Side-chain replacements in a minibinder against deoxycytidylate deaminase

The target, deoxycytidylate deaminase from Gammaproteobacteria: MIDPHKEKYHGLYWDMAFAAANQSAATRHKVGAIVVTPTGMISVGWNGMPVGMANECESDEVTEYNAIMDVTLTRKKTNPEVIHAERNAIDKMTRQGVPTIGSILFVTLSPCFECCKAIHGLGLKAIYYAEEHDCKAGWPLLKAAGVPLVAR

The starting binder, 66 residues long: PSLEELKERYEELYKFLFFLMWLDRFLSEDNDGDPEINAILRQIMEMMEITLQRMYEVDEEIEEAQ

Folding the sequences together gives this model.
């Protein structure tokens, strides 16, 4: 009945992808990614900060306010890692047992070579990107896998 | 339901969806495989799916009311 992949929903997915990018702490390029399964399950990813030397002898906490729901949450800071947005989103799917086959990917910056190698065989239906990455070495891998790479 | 009520319902769902995205990020940062956190993250993913499904349904009703 309802097809989550209809073009009329792409604006929402772009809103989500850019919001995910804005949540990134990265200093060079803030990248966000949204994967939408054929059934409408979604995974959200963003590029992470580089892994730093944490001060393990301190009880560090992260406190954030969310204005949408007017809530403040606190958690312990443990182990930040740098990962690419599309890998972040895909890895969450794998960890949760959510199949990638037939899914569409929205990413604010086109996949780099390493990400293309990681995702070309996952059965994605299409990849939508907003800006082109300088390196397009991985694009032939996506083409050979039959994965359309579509500009916003 | 009126067109205005449908639009208000869509806006509430949109805000909740973006709150869930924020919560997913907040709990995902620094998480290194904690099974209790991963269970919560799975619930958030399922809640986002449910929220999106309701948004699709409301959006179709809005289109039919116009």
């Amino acid at each position: 009945m309802i097809d989550p992949h209809k073009e009329k929903y792409h604006g929402l997915y772009w809103d989500m992808a850019f919001a995910a990018a804005n949540q990134s702490a990265a200093t060079r390029h803030k990248v966000g990614a949204i994967v939408v399964t054929p059934t409408g399950m979604i995974s959200v990813g963003w590029n992470g900060m580089p892994v730093g030397m944490a001060n393990e002898c301190e009880s560090d906490e992260v406190t954030e306010y969310n204005a949408i729901m007017d809530v403040t949450l606190t958690r312990k800071k443990t182990n930040p890692e740098v990962i690419h947005a599309e890998r972040n989103a895909i890895d969450k799917m794998t960890r949760q047992g959510v199949p990638t086959i037939g899914s569409i990917l929205f990413v604010t910056l086109s996949p780099c070579f390493e990400c293309c190698k990681a995702i070309h065989g996952l059965g994605l239906k299409a990849i939508y990107y907003a800006e082109e990455h300088d390196c397009k070495a991985g694009w032939p891998l996506l083409k050979a896998a039959g994965v359309p790479l579509v500009a916003r | 339901p009126s067109l205005e009520e449908l639009k208000e319902r869509y806006e509430e769902l949109y805000k909740f969806l973006f709150f869930l995205m924020w919560l997913d990020r907040f709990l995902s940062e620094d998480n290194d495989g904690d099974p209790e956190i991963n269970a919560i993250l799975r619930q958030i993913m399922e809640m986002m799916e449910i929220t999106l499904q309701r948004m699709y349904e409301v959006d179709e009703e809005i289109e039919e009311a116009q």

The binder's two helices lie across target helix residues L12, M16 and A19 and strand residues M41, I42, V44 and W46. Around this nonpolar surface sit the target's polar K8, Y9, Y13, D15, T39, K92 and Q96, and the starting binder also reaches its E64 to T78 stretch. All structures and binding effects here are computed predictions, not experimental measurements. Each mutant is built on and compared with the current lead, and only beneficial mutants are carried forward.

1. Problem: Binder M45, in helix 2, rests against target M41 and Q96, while binder I50 makes no lasting contact. What does M45Q/I50R do? Solution: The pair is predicted to be neutral. Q45 hydrogen-bonds to the backbone of target I42, perhaps offsetting its lost packing and the lost bonds from binder R25 and R42 to target Q23 and Q96.

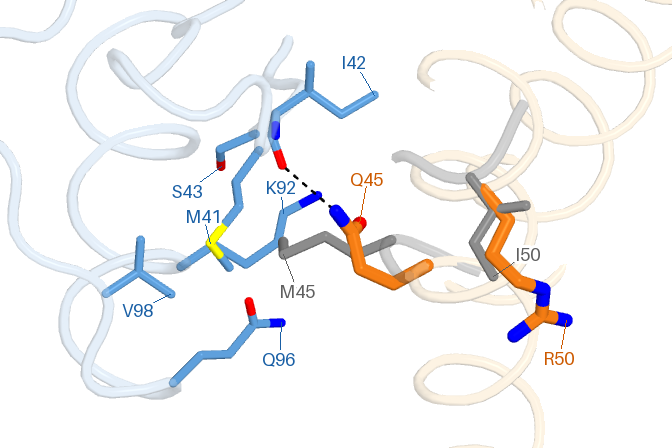
M45Q/I50R near target M41, I42 and Q96, with old side chains gray, new ones orange and target residues blue. Only one of the repeated predictions is pictured each time, with dashes for its possible hydrogen bonds; the text counts only contacts that most of the models share.

2. Problem: Binder M21, in helix 1, lies against target M16 and V44, and E60, in helix 2, against target I2. How does M21K/E60V fare? Solution: It is predicted to be deleterious. No reliable pose emerges, but lysine would put a charge against nonpolar side chains, a plausible cost.

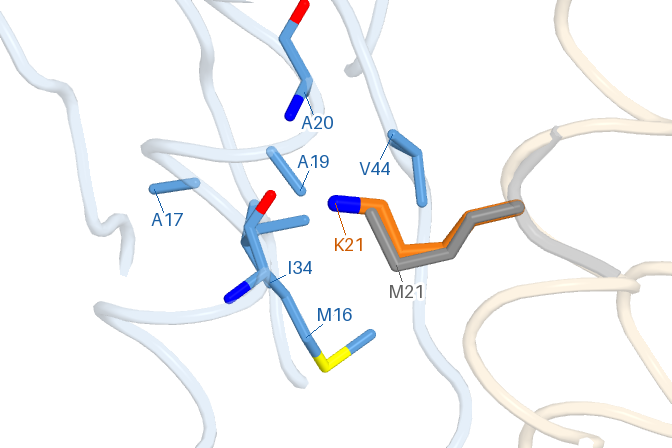
M21K overlaid on the lead's pose, with target M16, A20 and V44.

3. Problem: In helix 1, Y14 touches target L12 and hydrogen-bonds to target D15, while F16 meets target M69. What follows from Y14H/F16V? Solution: The prediction is neutral. The mutant's placement is uncertain, so contacts cannot explain why the smaller side chains are tolerated.

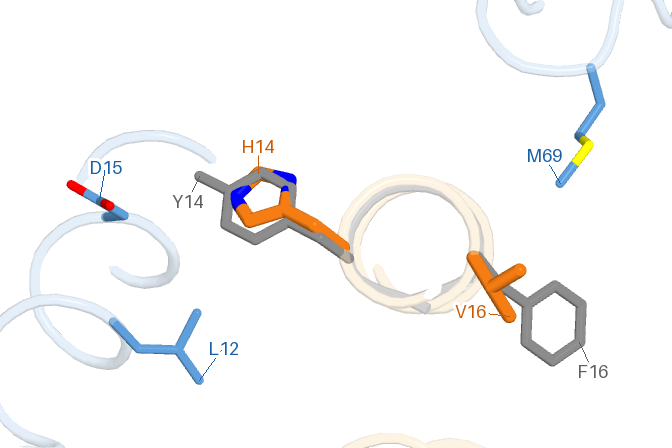
Y14H/F16V beside target L12, D15 and M69.

4. Problem: Binder M21 contacts target M16 and V44, and E63, in helix 2, forms a salt bridge with target K8. What about M21R/E63A? Solution: This mutant is predicted to be deleterious. It has no dependable pose; a charge on the nonpolar patch, the missing salt bridge, or both could be responsible.

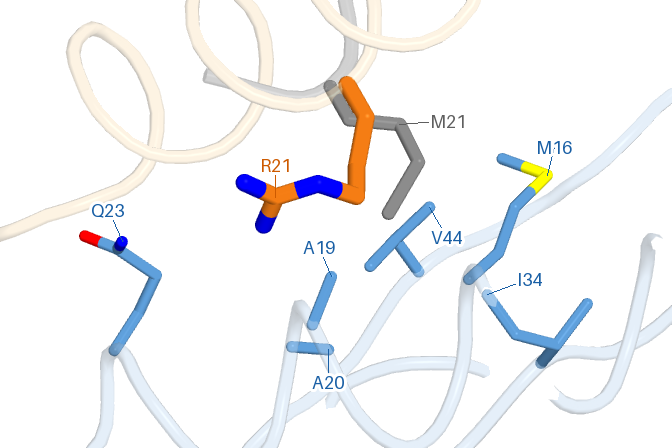
M21R among target M16, A19, A20 and V44.

5. Problem: In helix 1, D24 and E29 form salt bridges with target K92 and R75, respectively. What is the effect of D24E/E29Q? Solution: It is predicted to be neutral. E24 keeps its bridge and Q29 hydrogen-bonds to target R75, so these conservative replacements probably preserve enough, despite some shifts elsewhere.

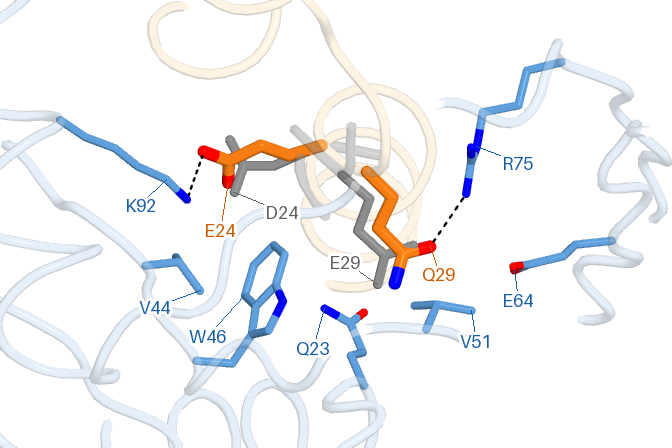
D24E/E29Q with target K92, R75 and W46.

6. Problem: In helix 1, F19 leans on target N66 and M69. Binder F26 lies against target E64, L73, T74 and R75, with a backbone hydrogen bond to the last. How does F19G/F26E compare? Solution: The pair is predicted to be strongly beneficial, and the mutant becomes the current lead. Neither new residue holds a contact, and binder W22 lets go of target E64 and N66. Lost contacts do not readily explain a gain; possibly engaging this stretch hindered seating on the rest of the site.

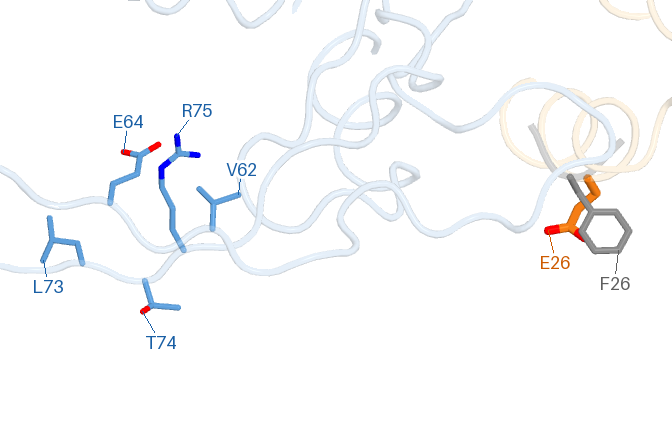
F26E with target E64, L73, T74 and R75.

7. Problem: R25, in helix 1, lies along target Q23 and W46, and M48, in helix 2, touches target I42. What does R25E/M48V bring? Solution: A strongly deleterious effect is predicted, with no trustworthy pose. Arginine suits an aromatic face better than glutamate, and valine has less reach than methionine, so either replacement may contribute.

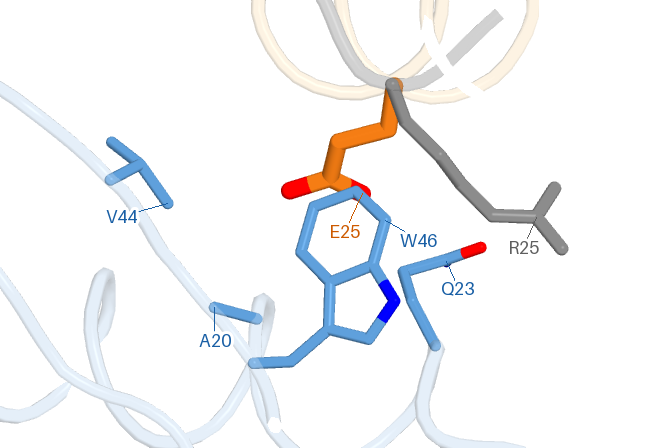
R25E near target Q23, V44 and W46.

8. Problem: L17, in helix 1, sits on target L12 and M16, and binder M45 on target M41 and Q96. What happens with L17K/M45V? Solution: It is predicted to be strongly deleterious. The binding geometry is unresolved, but a charge facing nonpolar residues and a shortened side chain at 45 are both plausible causes.

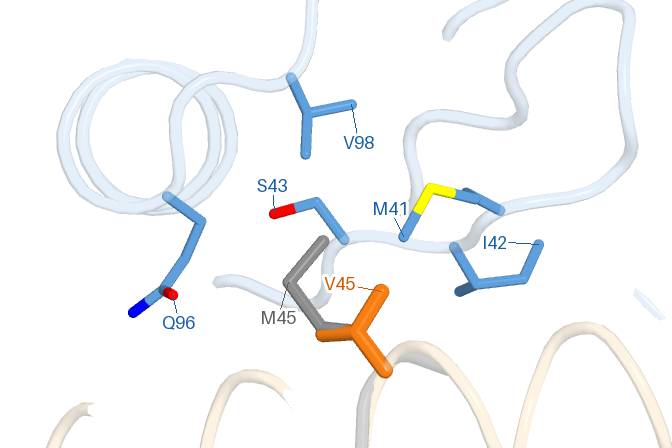
M45V overlaid on the lead's pose, with target M41, S43 and Q96.

9. Problem: In helix 1, Y10 grazes target L12, while M21 nestles among target M16, A20 and V44. How does Y10M/M21W turn out? Solution: The prediction is strongly deleterious, and the binder cannot be placed with confidence. Tryptophan may be too bulky. With the lysine and arginine mutants, this suggests that position 21 needs a slim nonpolar chain, though it never changes alone.

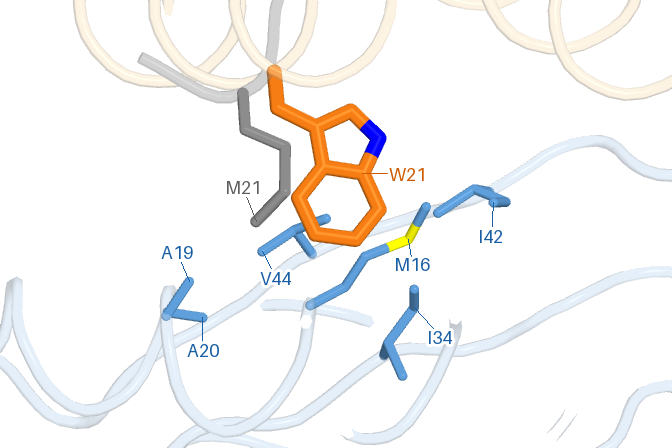
M21W among target M16, A19, A20 and V44.

10. Problem: In helix 2, N38 makes a backbone hydrogen bond with target Q96, while E49 hydrogen-bonds to target T39 and covers target G40 and M41. What does N38Q/E49Q do? Solution: Predicted to be beneficial, this mutant becomes the current lead. Those contacts persist, Q38 adds a hydrogen bond to target Q96, and Q49 adds one to the backbone of target T39. Glutamine reaches farther than asparagine and, unlike glutamate, donates hydrogen bonds, which may outweigh a lost salt bridge between binder E60 and target K8.

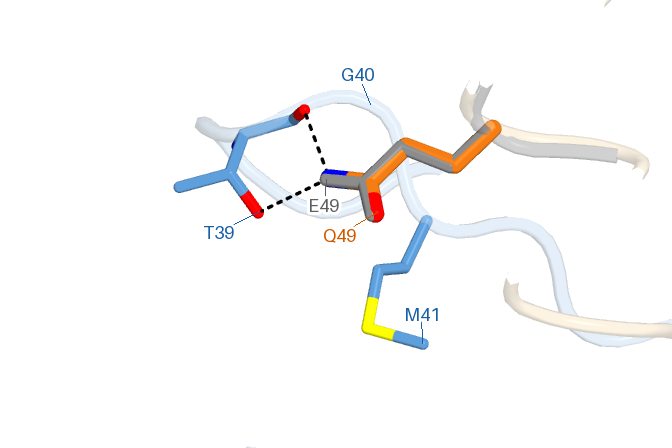
E49Q beside target T39, G40 and M41.

11. Problem: Binder Y10 brushes target L12, and binder Y14 rests on that leucine while bonding to target D15. What comes of Y10F/Y14T? Solution: The pair is predicted to be deleterious. Neither new residue keeps a stable contact, although binder E60 regains its bridge to target K8. Threonine is probably too short to stand in for the ring.

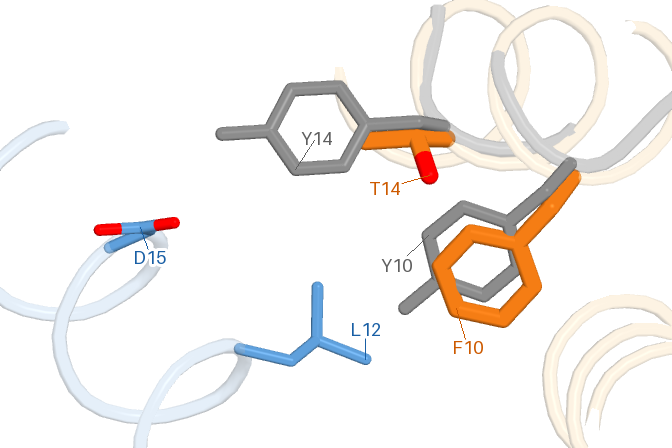
Y10F/Y14T with target L12 and D15.

12. Problem: N31, in the binder's loop, skims target V51, and L52, in helix 2, contacts target L12 and I42. Where does N31W/L52V land? Solution: It is predicted to be neutral. V52 retains both partners and W31 meets target R95, a gain perhaps cancelled by lost hydrogen bonds from binder Q38 and Q49.

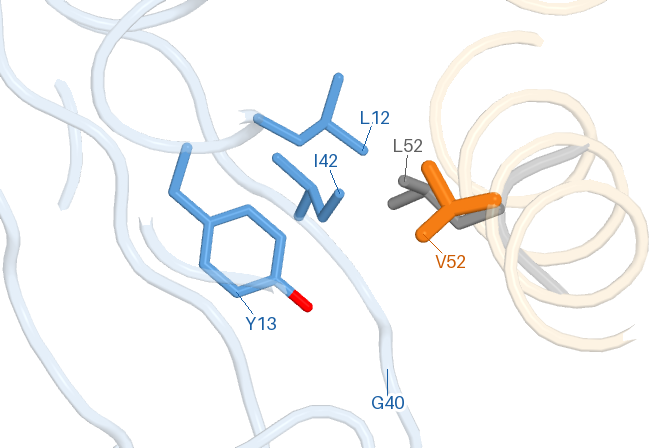
L52V near target L12, Y13 and I42.

13. Problem: F18, in helix 1, covers target D15, M16 and A19, while binder L52 touches target L12 and I42. What is expected of F18W/L52F? Solution: A strongly deleterious result is predicted. W18 keeps its partners and F52 adds target Y13 and M16, but binder Y14 loses its bond to target D15 and binder M55 leaves target L12. The larger rings may displace their neighbors.

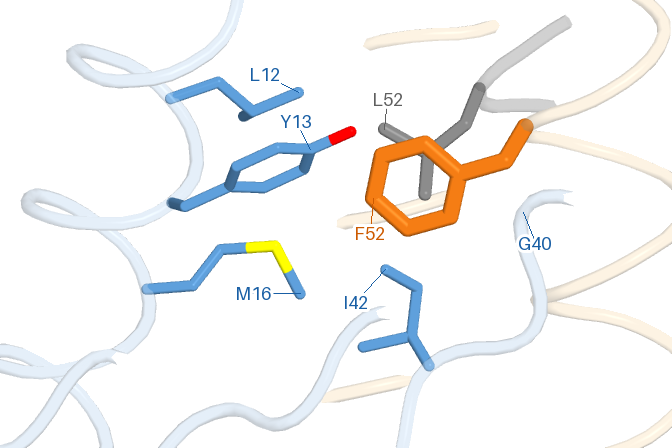
L52F among target L12, Y13, M16 and I42.

14. Problem: Near the end of helix 2, E60 touches target I2 and E63 pairs with target K8. How does E60Q/E63K fare? Solution: It is predicted to be strongly deleterious. Both new residues only graze target K8. The likely reason is that an acidic patch facing this lysine turns positive.

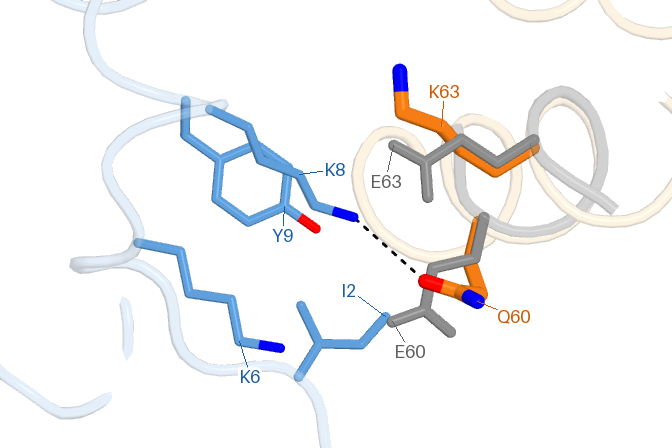
E60Q/E63K with target I2, K6, K8 and Y9.

15. Problem: In helix 2, M45 contacts target M41, S43 and Q96, and M55 contacts target L12. What does M45A/M55I do? Solution: The mutant is predicted to be strongly deleterious and lacks a reliable pose. Length may matter at 45, since the glutamine mutant holds level while the valine and alanine mutants fall, but M55I could also be responsible.

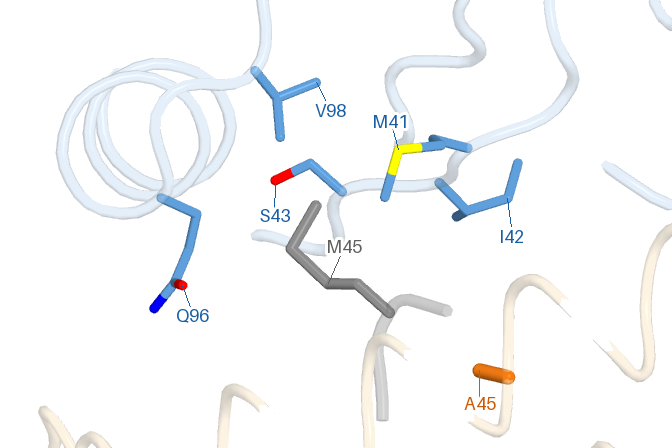
M45A overlaid on the lead's pose, with target M41, S43 and Q96.

16. Problem: In helix 2, L52 meets target L12 and I42, while Y56 lies against target I2, P4 and Y9 and hydrogen-bonds to target Y13. What follows from L52N/Y56N? Solution: The pair is predicted to be beneficial and joins the current lead. N52 stays against target I42 and hydrogen-bonds to target Y13 and the backbone of target G40. N56 touches target Y9 and makes a backbone hydrogen bond with it. Binder R42 and Q53 also gain hydrogen bonds, while binder D59 loses its bridge to target K8. Small amides seem to suit these tyrosines and backbone groups.

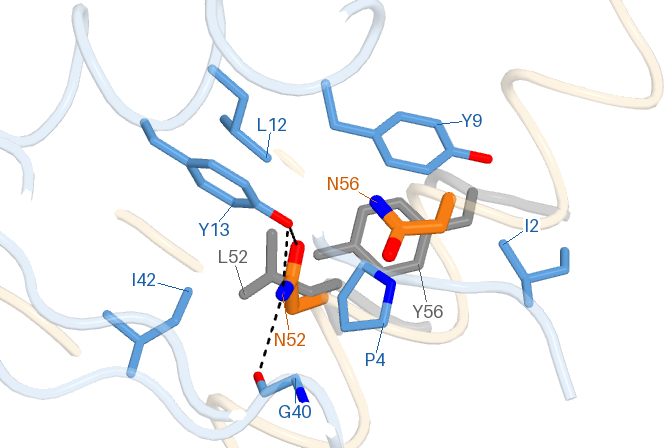
L52N/Y56N with target Y9, Y13, G40 and I42.

17. Problem: In helix 1, Y14 engages target L12 and D15, and D30 just reaches target V51. What about Y14T/D30M? Solution: The prediction is strongly deleterious, with no dependable pose. Y14T now appears in two unfavorable mutants, which points toward the lost tyrosine, though D30M may add to the cost.

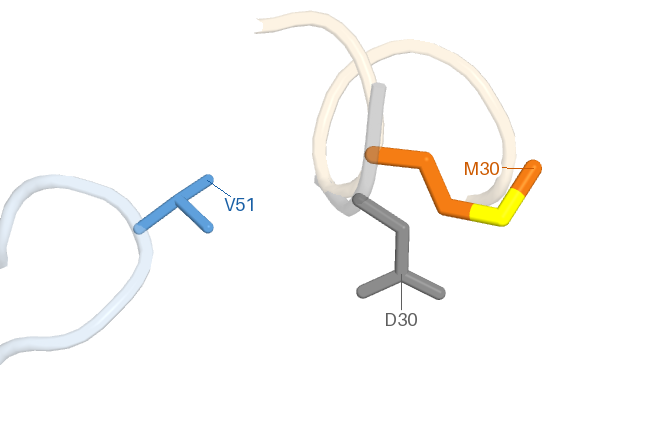
D30M overlaid on the lead's pose, with target V51.

18. Problem: E29, in helix 1, lightly touches target V51, and D32, in the binder's loop, forms a salt bridge with target R95. How does E29M/D32R compare? Solution: It is predicted to be strongly deleterious. The pose is uncertain, but arginine at 32 would plausibly turn attraction into repulsion.

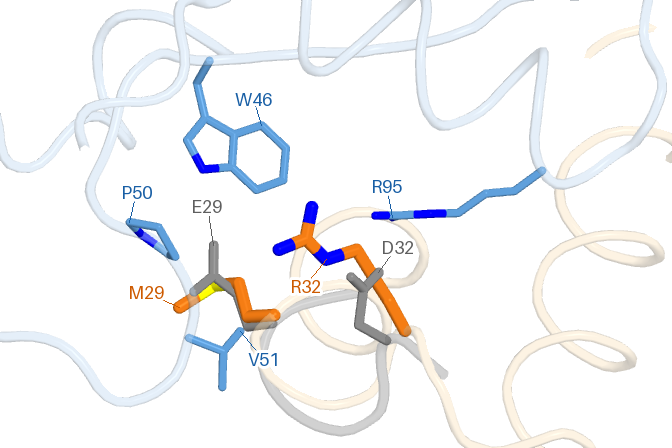
E29M/D32R near target W46, V51 and R95.

The best design carries F19G/F26E/N38Q/E49Q/L52N/Y56N and is predicted to be far better than the start, with a confidently modelled interface: PSLEELKERYEELYKFLFGLMWLDRELSEDNDGDPEIQAILRQIMEMMQITNQRMNEVDEEIEEAQ

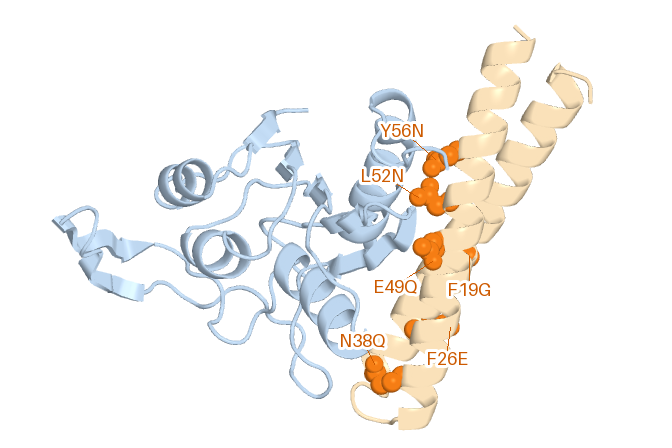
The final complex, target pale blue and binder pale orange, with side chains that differ from the start as orange spheres.

The predictions favor a nonpolar center, with binder L17, F18, M21, M48 and M55 covering target L12, M16, A19, I42 and V44, supported by a ring at binder position 14, a long chain at 45 and R25 against target W46. Beside it they favor amides at binder positions 38, 49, 52 and 56, hydrogen-bonding to target Q96, T39, G40, Y13 and Y9. At the rim, acids at binder positions 24, 32, 60 and 63 face target K92, R95, K6 and K8.

The predictions disfavor charge or extra bulk in the center, short chains at 14 and 45, and positive residues at 32 and 63, and they prefer a binder without the phenylalanines at 19 and 26. Because every mutant carries two replacements, each single-position preference remains an inference.